The starting design is an antibody Fv, a heavy and a light variable domain, set against a largely helical stretch of isoform 4 of NLR family CARD domain-containing protein 4 (NLRC4) from Boreoeutheria. Every structure and outcome here is a computer prediction, and none has been measured.

The target sequence: MNFIKDNSRALIQRMGMTVIKQITDDLFVWNVLNREEVNIICCEKVEQDAARGIIHMILKKGSESCNLFLKSLKEWNYPLFQDLNGQSLLTA

The starting design: VH: EVQLVQSGAEVKKPGSSVKVSCKASGGTFSNYIFNWVRQAPGQGLEWMGGIYPINGRANYAQKFQGRVTITADESTSTAYMELSSLRSEDTAVYFCARGARRGLRGSEIWGQGTMVTVSS VL: QSVLTQPPSASGTPGLRVTISCSGSSSNTEHYGVNWYQHLPGTAPKLLIHSNKIRASGVPDRFSGSKSGTSASLAISGLQSEDEADYYCAAEELFTDILVFGGGTKLTVL

In silico complex, binder last:
């Protein structure tokens, strides 16, 4: 949960639309998101708005949903996850 | 059709280093995680570390931190594991394994293993 | 820091069902999906199950996986003599990217 909060700006700017859609599909299969929530995210034309949408939803759903989001992020955009998690400190 | 071919068996003295290679053929190299796993005689599988060649970042098990270096050469499609300051307990079979770029799906492709024997 | 705990041995009778357990912390067992490997000495490990329950390509359907909370299980039905092997569960830590193997279970077919 804190990882997503601390990195929300970077996630919004760097996830990319293709990755956001892939994560959305995973979260639907894992029953984190329902059909209406998927439709809201997939209807966004601006990738930053789609990213804000998915991040807002998972943060409201609690720590388990946040961890499943991170699992999916590691699958679809491992370089971004590594960079944000960086062995060298994401402190603020 | 993707294969991982490792370098041959080695016999080393205590205090020396070994560098094992793992060449990927028949497929793509850079967008996959490559893991190094060893098995000492009578022991279980032990993860040593892994690398993601696209960004060149490696991570290591704490037990091996400072003694192991994992690198990748995209031009030759080869990953390397170097273990220094060898001890007799480092005698093991060393495997490389390719995870998908979806690293959470496990490792479907394994090298044949490289026996490293550390003895006087 | 995460540990995956397996029984060191298991045994089963040909034609019957055996299960092998894997217990872990909530960070690696609950959230990443547990993988299962078969290892015959002198060969490379073979992926059987990934994502808790998805069979890898070419794996017979008598192998199945399941997960409940921090505990995972590999089940082998219709046990055959060639199933005698070492079995390992594995999972990846969320933030450290450390891959953890269980201690392994030696399966004997009686």
């Amino acid at each position: 949960m804190n990882f997503i909060k601390d990195n929300s700006r970077a996630l919004i700017q760097r996830m990319g639309m293709t990755v956001i859609k892939q994560i959305t599909d995973d979260l639907f299969v894992w029953n984190v998101l329902n059909r209406e929530e998927v439709n809201i995210i997939c209807c966004e034309k601006v990738e930053q708005d789609a990213a804000r949408g998915i991040i807002h939803m998972i943060l409201k759903k609690g720590s388990e949903s946040c961890n499943l989001f991170l699992k999916s992020l590691k699958e679809w955009n491992y370089p971004l996850f590594q960079d944000l998690n960086g062995q060298s400190l994401l402190t603020a | 059709e993707v294969q991982l071919v490792q370098s041959g068996a080695e016999v080393k003295k205590p205090g020396s280093s070994v560098k094992v290679s793992c060449k990927a053929s028949g497929g793509t190299f850079s967008n996959y995680i490559f893991n190094w796993v060893r098995q000492a005689p009578g022991q279980g599988l032990e993860w040593m570390g892994g690398i993601y060649p696209i960004n060149g970042r490696a991570n290591y098990a704490q037990k091996f931190q400072g003694r192991v270096t994992i690198t990748a050469d995209e031009s030759t499609s080869t990953a390397y594991m170097e273990l220094s300051s060898l001890r007799s307990e480092d005698t093991a079979v060393y495997f490389c394994a390719r995870g998908a770029r979806r690293g959470l799906r496990g490792s479907e492709i394994w090298g044949q293993g490289t026996m490293v024997t550390v003895s006087s | 820091q995460s540990v995956l705990t397996q029984p060191p041995s298991a045994s089963g009778t040909p034609g019957l069902r055996v299960t092998i357990s894997c217990s872990g912390s909530s960070s690696n067992t609950e959230h990443y999906g547990v993988n299962w490997y078969q290892h015959l000495p002198g060969t490379a490990p073979k992926l059987l199950i990934h994502s808790n329950k998805i069979r890898a390509s070419g794996v017979p359907d008598r192998f199945s996986g399941s997960k409940s909370g921090t505990s995972a299980s590999l089940a082998i039905s219709g046990l055959q003599s060639e199933d005698e092997a070492d079995y390992y569960c594995a999972a990846e830590e969320l933030f450290t990217d450390i891959l953890v193997f269980g201690g392994g279970t030696k399966l004997t077919v009686l």

Residues are numbered sequentially along each chain, not by an antibody scheme. Binder residues carry the label heavy or light, and all others belong to the target.

In CDR-L3, light L94 lies against the target's N67 and L70, and light F95 against F3, L70 and F81. Light D97 forms a salt bridge with K74 and a hydrogen bond with Y78. The backbones of light Y32, E93 and F95 hydrogen-bond to K71, K74 and N85, respectively.

Heavy I33 and Y52 rest on the target's Y78, while heavy N55 and R57 reach Q82, the arginine also pairing with D83. In CDR-H3, heavy R102 meets W76, heavy L104 meets K71, and heavy R105 forms a salt bridge with E75. Each round mutates the parent sequence, meaning the best design so far.

Q: True or false: the variant with heavy R105→N and light I54→L is predicted to bind less tightly than the starting design.

A: False; it is predicted to bind more tightly. Heavy position 105 gives up its salt bridge with E75, and the asparagine finds no lasting partner. In CDR-L2, light I54 had no stable contact, but the leucine settles against the target's W30, and light S51 gains a hydrogen bond to K71. Covering an aromatic ring with an aliphatic side chain may outweigh the lost charge pair, though neither mutation is tested alone. Both enter the parent sequence.

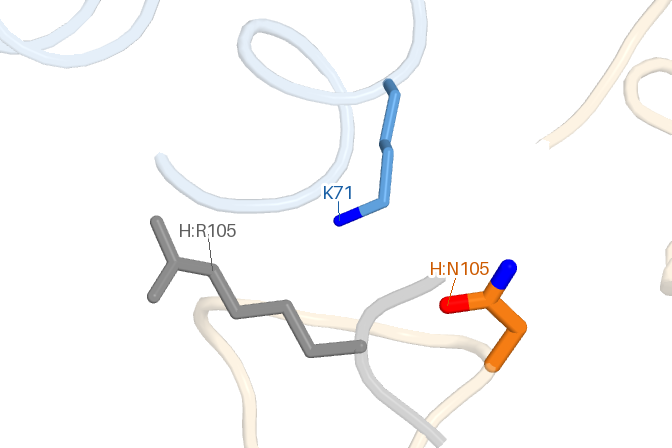
Heavy R105→N near the target's K71, with the old binder laid onto the new pose; in close-ups the old side chain is gray, the new one orange and target residues blue. Here and below, any dashes link polar atoms that lie close in one sampled model; the discussion ignores those that don't recur across predictions.

Q: What happens to predicted affinity when light D97→L is introduced?

A: It falls sharply. The aspartate pairs with the target's K74 and hydrogen-bonds to Y78, and leucine, though similar in size, can do neither. The variant cannot be placed reliably on the target, which suggests that these polar links help anchor CDR-L3. The parent sequence stays.

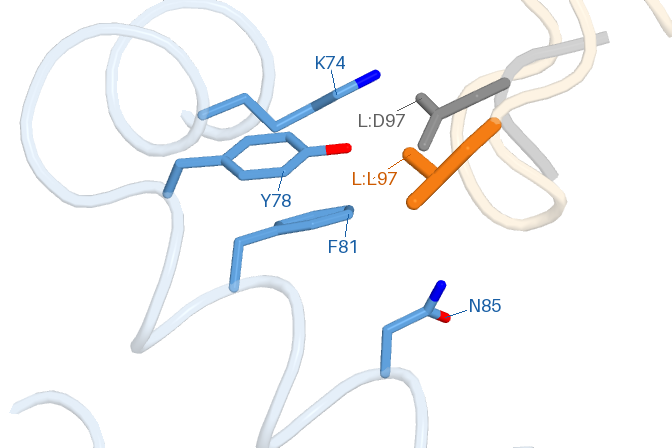
Light D97→L with the target's K74, Y78, F81 and N85.

Q: Is light Y32→S together with light L94→N a neutral change for predicted binding?

A: No, it is strongly detrimental. In the parent sequence, light Y32 of CDR-L1 leans on K71, while light L94 covers N67 and L70 and bonds to K74 through its backbone. The variant has no dependable placement. Both replacements offer less nonpolar surface, so either could be responsible, and both are dropped.

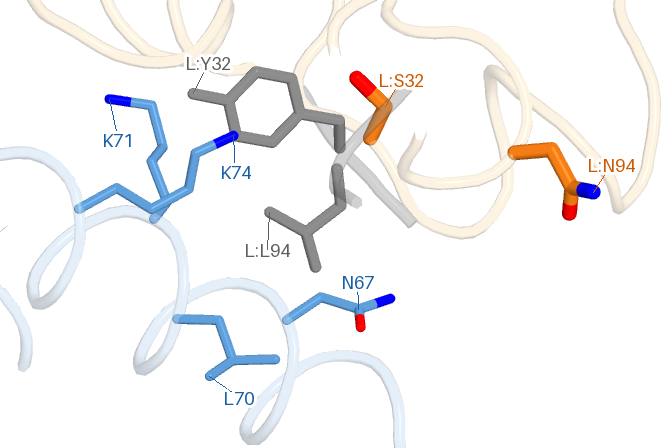
Light Y32→S and L94→N on the earlier pose, with the target's N67, L70, K71 and K74.

Q: True or false: combining light L94→I with light F95→H weakens predicted binding.

A: True, and by a wide margin. Isoleucine keeps the greasy character of light L94 but branches closer to the backbone. Histidine keeps a ring at light position 95, but a smaller, more polar one, probably a poorer match for the hydrophobic F3, L70 and F81. The modelled binding mode becomes uncertain, and the blame cannot be divided. Neither mutation is kept.

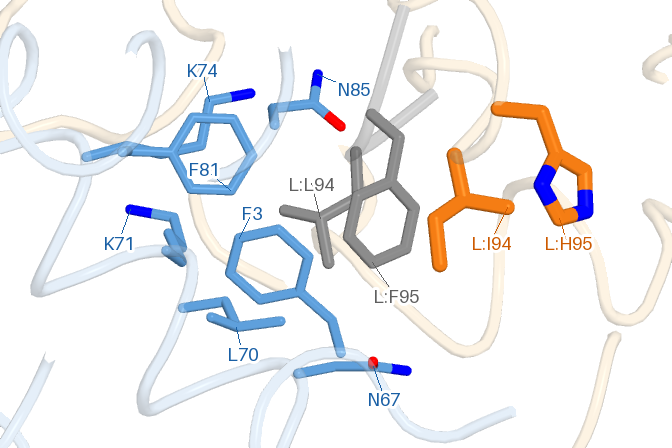
Light L94→I and F95→H on the earlier pose, with the target's F3, N67, L70, K71, K74, F81 and N85.

Q: How does predicted affinity respond to light L94→H alone?

A: It drops steeply, and the complex loses its well-defined arrangement. This round isolates light position 94, so the leucine itself matters. A flat, polar ring presumably cannot copy its fit against N67 and L70. Since isoleucine also appeared in a much poorer variant, shape may count as well as hydrophobicity. The leucine stays.

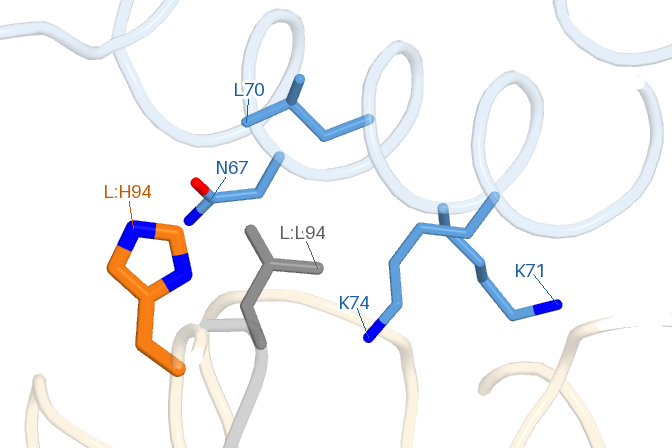
Light L94→H on the earlier pose, with the target's N67, L70, K71 and K74.

Q: Are heavy R57→Y and light F95→P, made together, neutral for predicted binding?

A: No, they are very damaging, and no trustworthy docking emerges. Heavy R57 only grazes Q82 in the parent sequence, whereas light F95 fills the patch of F3, L70 and F81. Proline removes the aromatic ring and constrains a backbone that hydrogen-bonds to N85. That makes the light mutation the likelier cause, though this is not shown separately. Both are discarded.

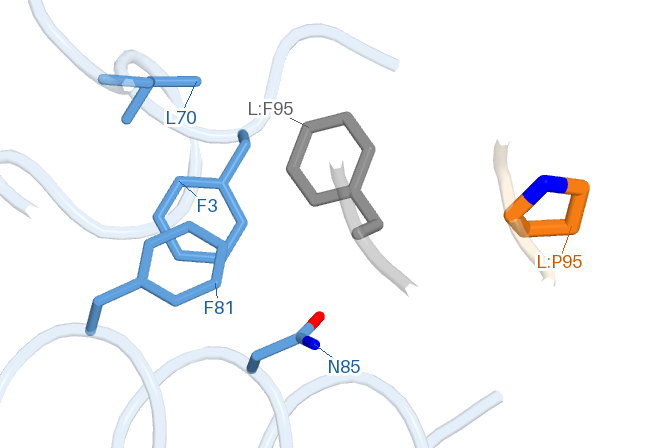
Light F95→P on the earlier pose, with the target's F3, L70, F81 and N85.

Q: True or false: the heavy R102→F variant is predicted to bind less tightly than the parent sequence.

A: True, it is predicted to bind less tightly. The arginine lies along the target's E75 and W76. Phenylalanine might seem a natural partner for tryptophan, but the variant finds no convincing position. A broad, rigid ring may fit this part of CDR-H3 badly, although there are no new contacts to confirm it. The parent sequence is unchanged.

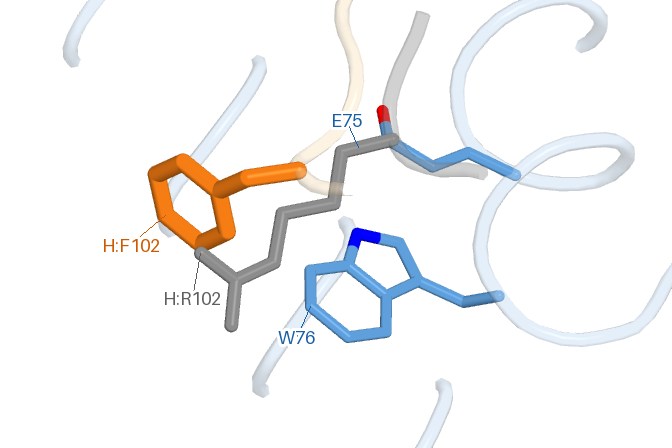
Heavy R102→F on the earlier pose, with the target's E75 and W76.

Q: What happens to predicted affinity with heavy R102→I and light N52→D?

A: It falls a long way. Isoleucine replaces the arginine beside E75 and W76, and aspartate adds a negative charge at a CDR-L2 position that had no persistent contact. With the variant's placement unresolved, the contacts cannot say which change does the harm. The pair is set aside.

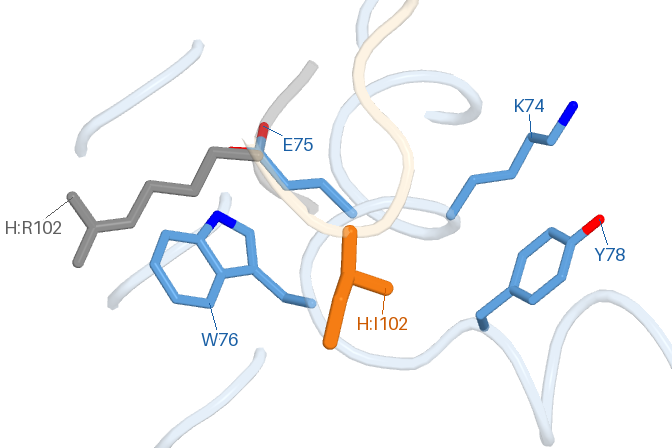
Heavy R102→I on the earlier pose, with the target's K74, E75, W76 and Y78.

Q: Is heavy L104→Y with light L54→I neutral as far as predicted binding goes?

A: No, it is detrimental, and the modelled complex is unreliable. Heavy L104 just brushes E75, and tyrosine adds bulk there. Light L54 reverts to the isoleucine that did not engage W30 in the starting design. Losing that contact would fit the first round, but the tyrosine could also be at fault. Both leucines remain.

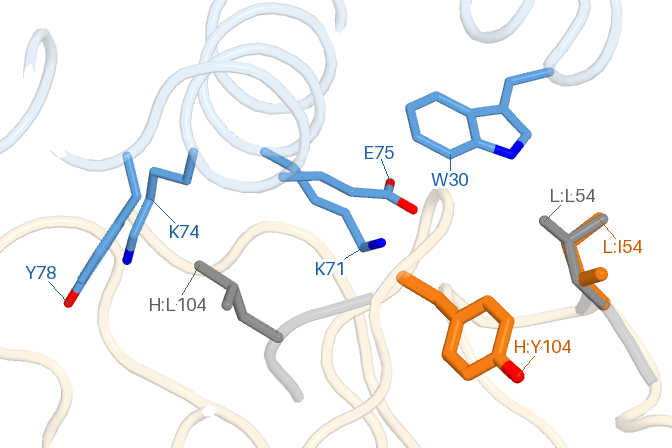
Heavy L104→Y and light L54→I on the earlier pose, with the target's W30, K71, K74, E75 and Y78.

Q: True or false: light E93→R with light L94→F lowers predicted affinity.

A: True, it lowers it greatly, leaving no credible arrangement on the target. Light E93 has only slight contact with K74, but arginine would put a positive charge beside that lysine. Phenylalanine enlarges the side chain that sits against N67 and L70. Repulsion and crowding are both plausible, and neither mutation goes forward.

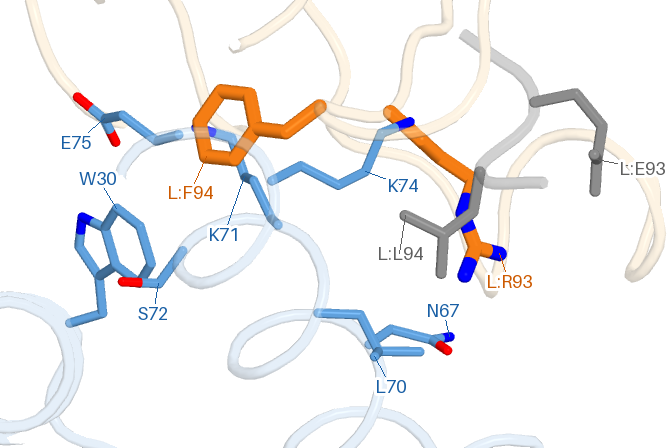
Light E93→R and L94→F on the earlier pose, with the target's W30, N67, L70, K71, S72, K74 and E75.

Q: Where does predicted affinity go when heavy R102→I is combined with light E93→Q?

A: It rises. The binder shifts on the target, and heavy I102 nestles against W30, K71 and E75, where the arginine had met E75 and W76. Light Q93 skims K74 much as the glutamate did, and light F95 gains side-by-side contact with N85.

A compact aliphatic group seems to suit W30 and the hydrocarbon stem of K71. Yet the same isoleucine fared badly alongside light N52→D, so its companion mutation matters and it cannot take sole credit. Heavy I102 and light Q93 both join the parent sequence.

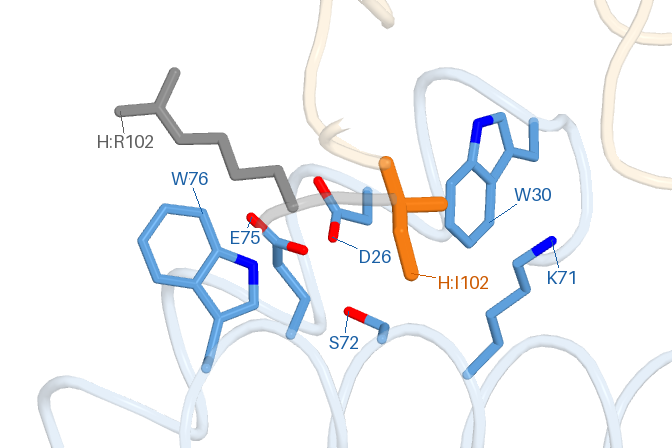
Heavy R102→I with the target's D26, W30, K71, S72, E75 and W76.

Q: Is light G33→S a neutral change for predicted binding?

A: No, it is beneficial. The glycine in CDR-L1 made no lasting contact, while the serine hydrogen-bonds to K71. A small hydroxyl group probably gives the lysine another partner without crowding it. Elsewhere, heavy Y52 gains contact with K74 and heavy I54 with Y78, while light L94 lets go of N67. The serine is carried forward.

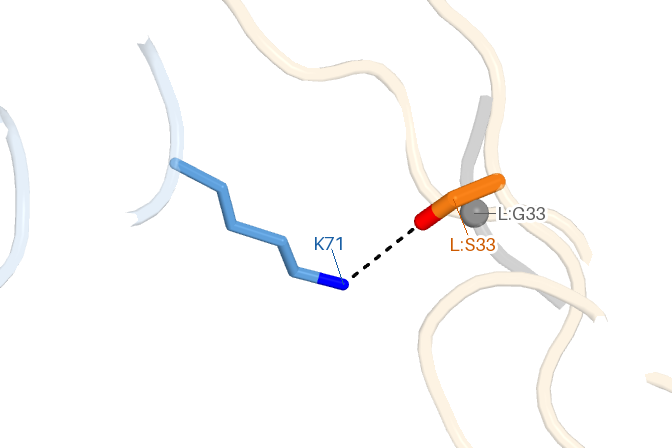
Light G33→S with the target's K71.

Q: True or false: the heavy R57→K variant is expected to bind less tightly than the parent sequence.

A: False; predicted binding is roughly equal. Arginine and lysine both make only glancing contact with Y78 and Q82. Swapping one long, positive side chain for another at the rim apparently changes little. The arginine is retained.

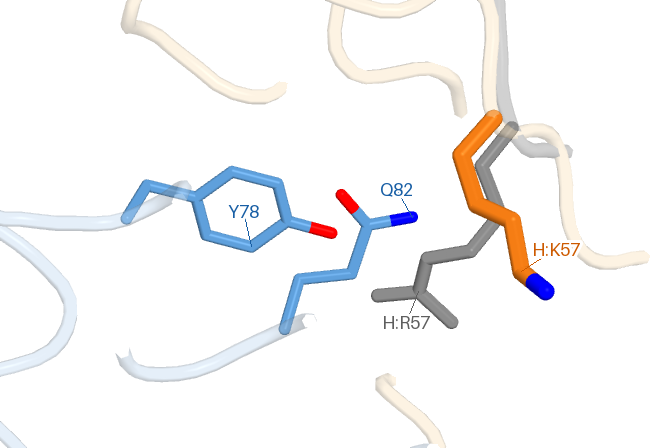
Heavy R57→K with the target's Y78 and Q82.

Q: What do heavy N55→Q and light S51→H do to predicted affinity?

A: They reduce it. The longer glutamine rests more fully on Y78 and Q82 than the asparagine did, and the histidine lies against L68 and K71. However, the hydrogen bond from light S51 to K71 disappears, as do the one from light S33 and a salt bridge between heavy R101 and E75. The added surface seems a poor trade for these polar links, though the mutations are not separated. Neither is adopted.

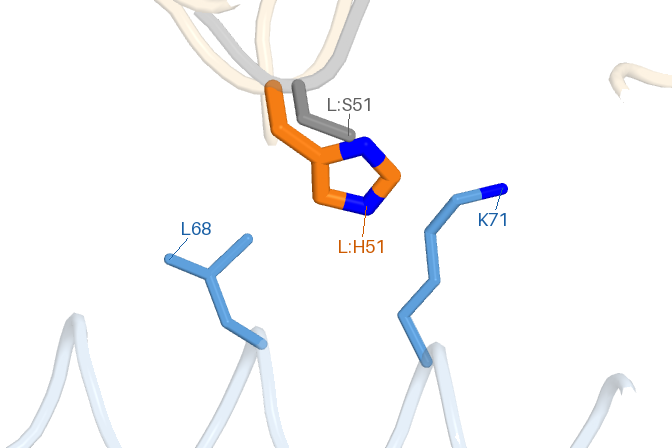
Light S51→H with the target's L68 and K71.

Q: Is heavy I102→E with light N52→F neutral for predicted binding?

A: No, it is detrimental. Heavy I102 had covered W30 and K71, with a backbone hydrogen bond to E75; the binder now shifts, and the glutamate ends up against P79. Light N52 had been just within reach of E64, and the phenylalanine meets L68. Heavy I33 picks up Y78 and heavy Y52 trades K74 for Q82, but heavy I54 leaves Y78 and light S33 touches K71 without its hydrogen bond.

A carboxylate is plausibly unwelcome between W30 and the acidic E75, although the new ring may also drive the shift. The parent sequence stands.

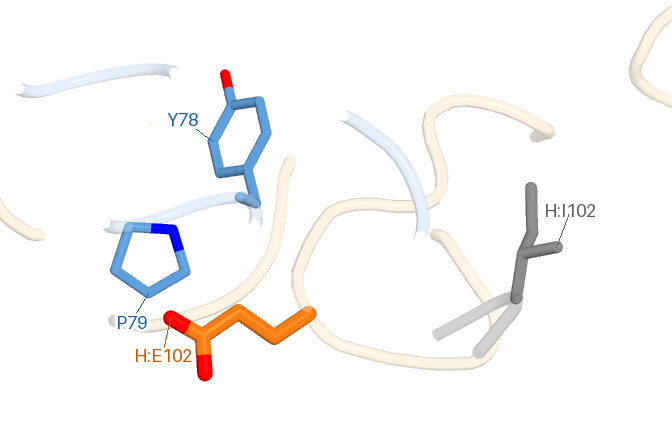
Heavy I102→E with the target's Y78 and P79, the old binder laid onto the new pose.

The best design overall is the one reached with light G33→S, which also carries heavy R102→I and R105→N and light I54→L and E93→Q. It is predicted to bind far better than the starting design, and its interface is modelled with confidence.

The final design: VH: EVQLVQSGAEVKKPGSSVKVSCKASGGTFSNYIFNWVRQAPGQGLEWMGGIYPINGRANYAQKFQGRVTITADESTSTAYMELSSLRSEDTAVYFCARGARIGLNGSEIWGQGTMVTVSS VL: QSVLTQPPSASGTPGLRVTISCSGSSSNTEHYSVNWYQHLPGTAPKLLIHSNKLRASGVPDRFSGSKSGTSASLAISGLQSEDEADYYCAAEQLFTDILVFGGGTKLTVL

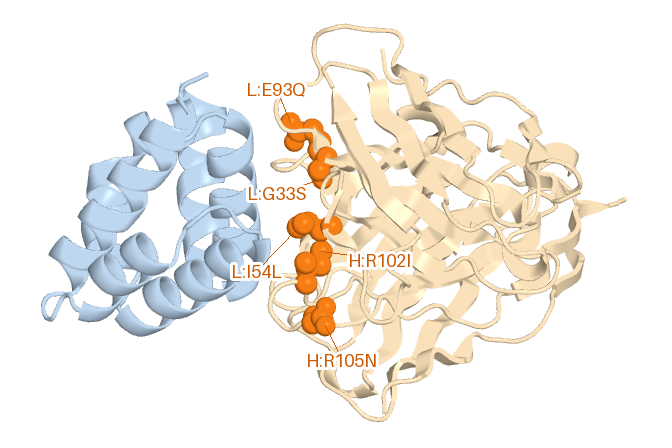
The whole final complex, with the target pale blue, the binder pale orange and the side chains that differ from the start as orange spheres.

The predictions favor a binder that keeps its CDR-L3 anchor: leucine at light 94 against the target's L70 and K71, phenylalanine at light 95 against F3, F81 and N85, and aspartate at light 97 opposite K74. They favor aliphatic side chains around W30, supplied by light L54 and heavy I102, and small hydrogen-bonding ones around K71, supplied by light S33 and S51. Heavy R101 pairs with E75, which also bonds to the backbones of heavy I102 and G103. Heavy Y52 and I54 cover Y78, and light H31 hydrogen-bonds to N67.

On the evidence of single mutations, the predictions disfavor histidine at light 94, leucine at light 97 and phenylalanine at heavy 102, while heavy 57 accepts lysine as readily as arginine. The paired mutations add more tentative warnings against replacing light F95, putting an acid at heavy 102, or adding bulk that displaces the hydrogen bonds to K71.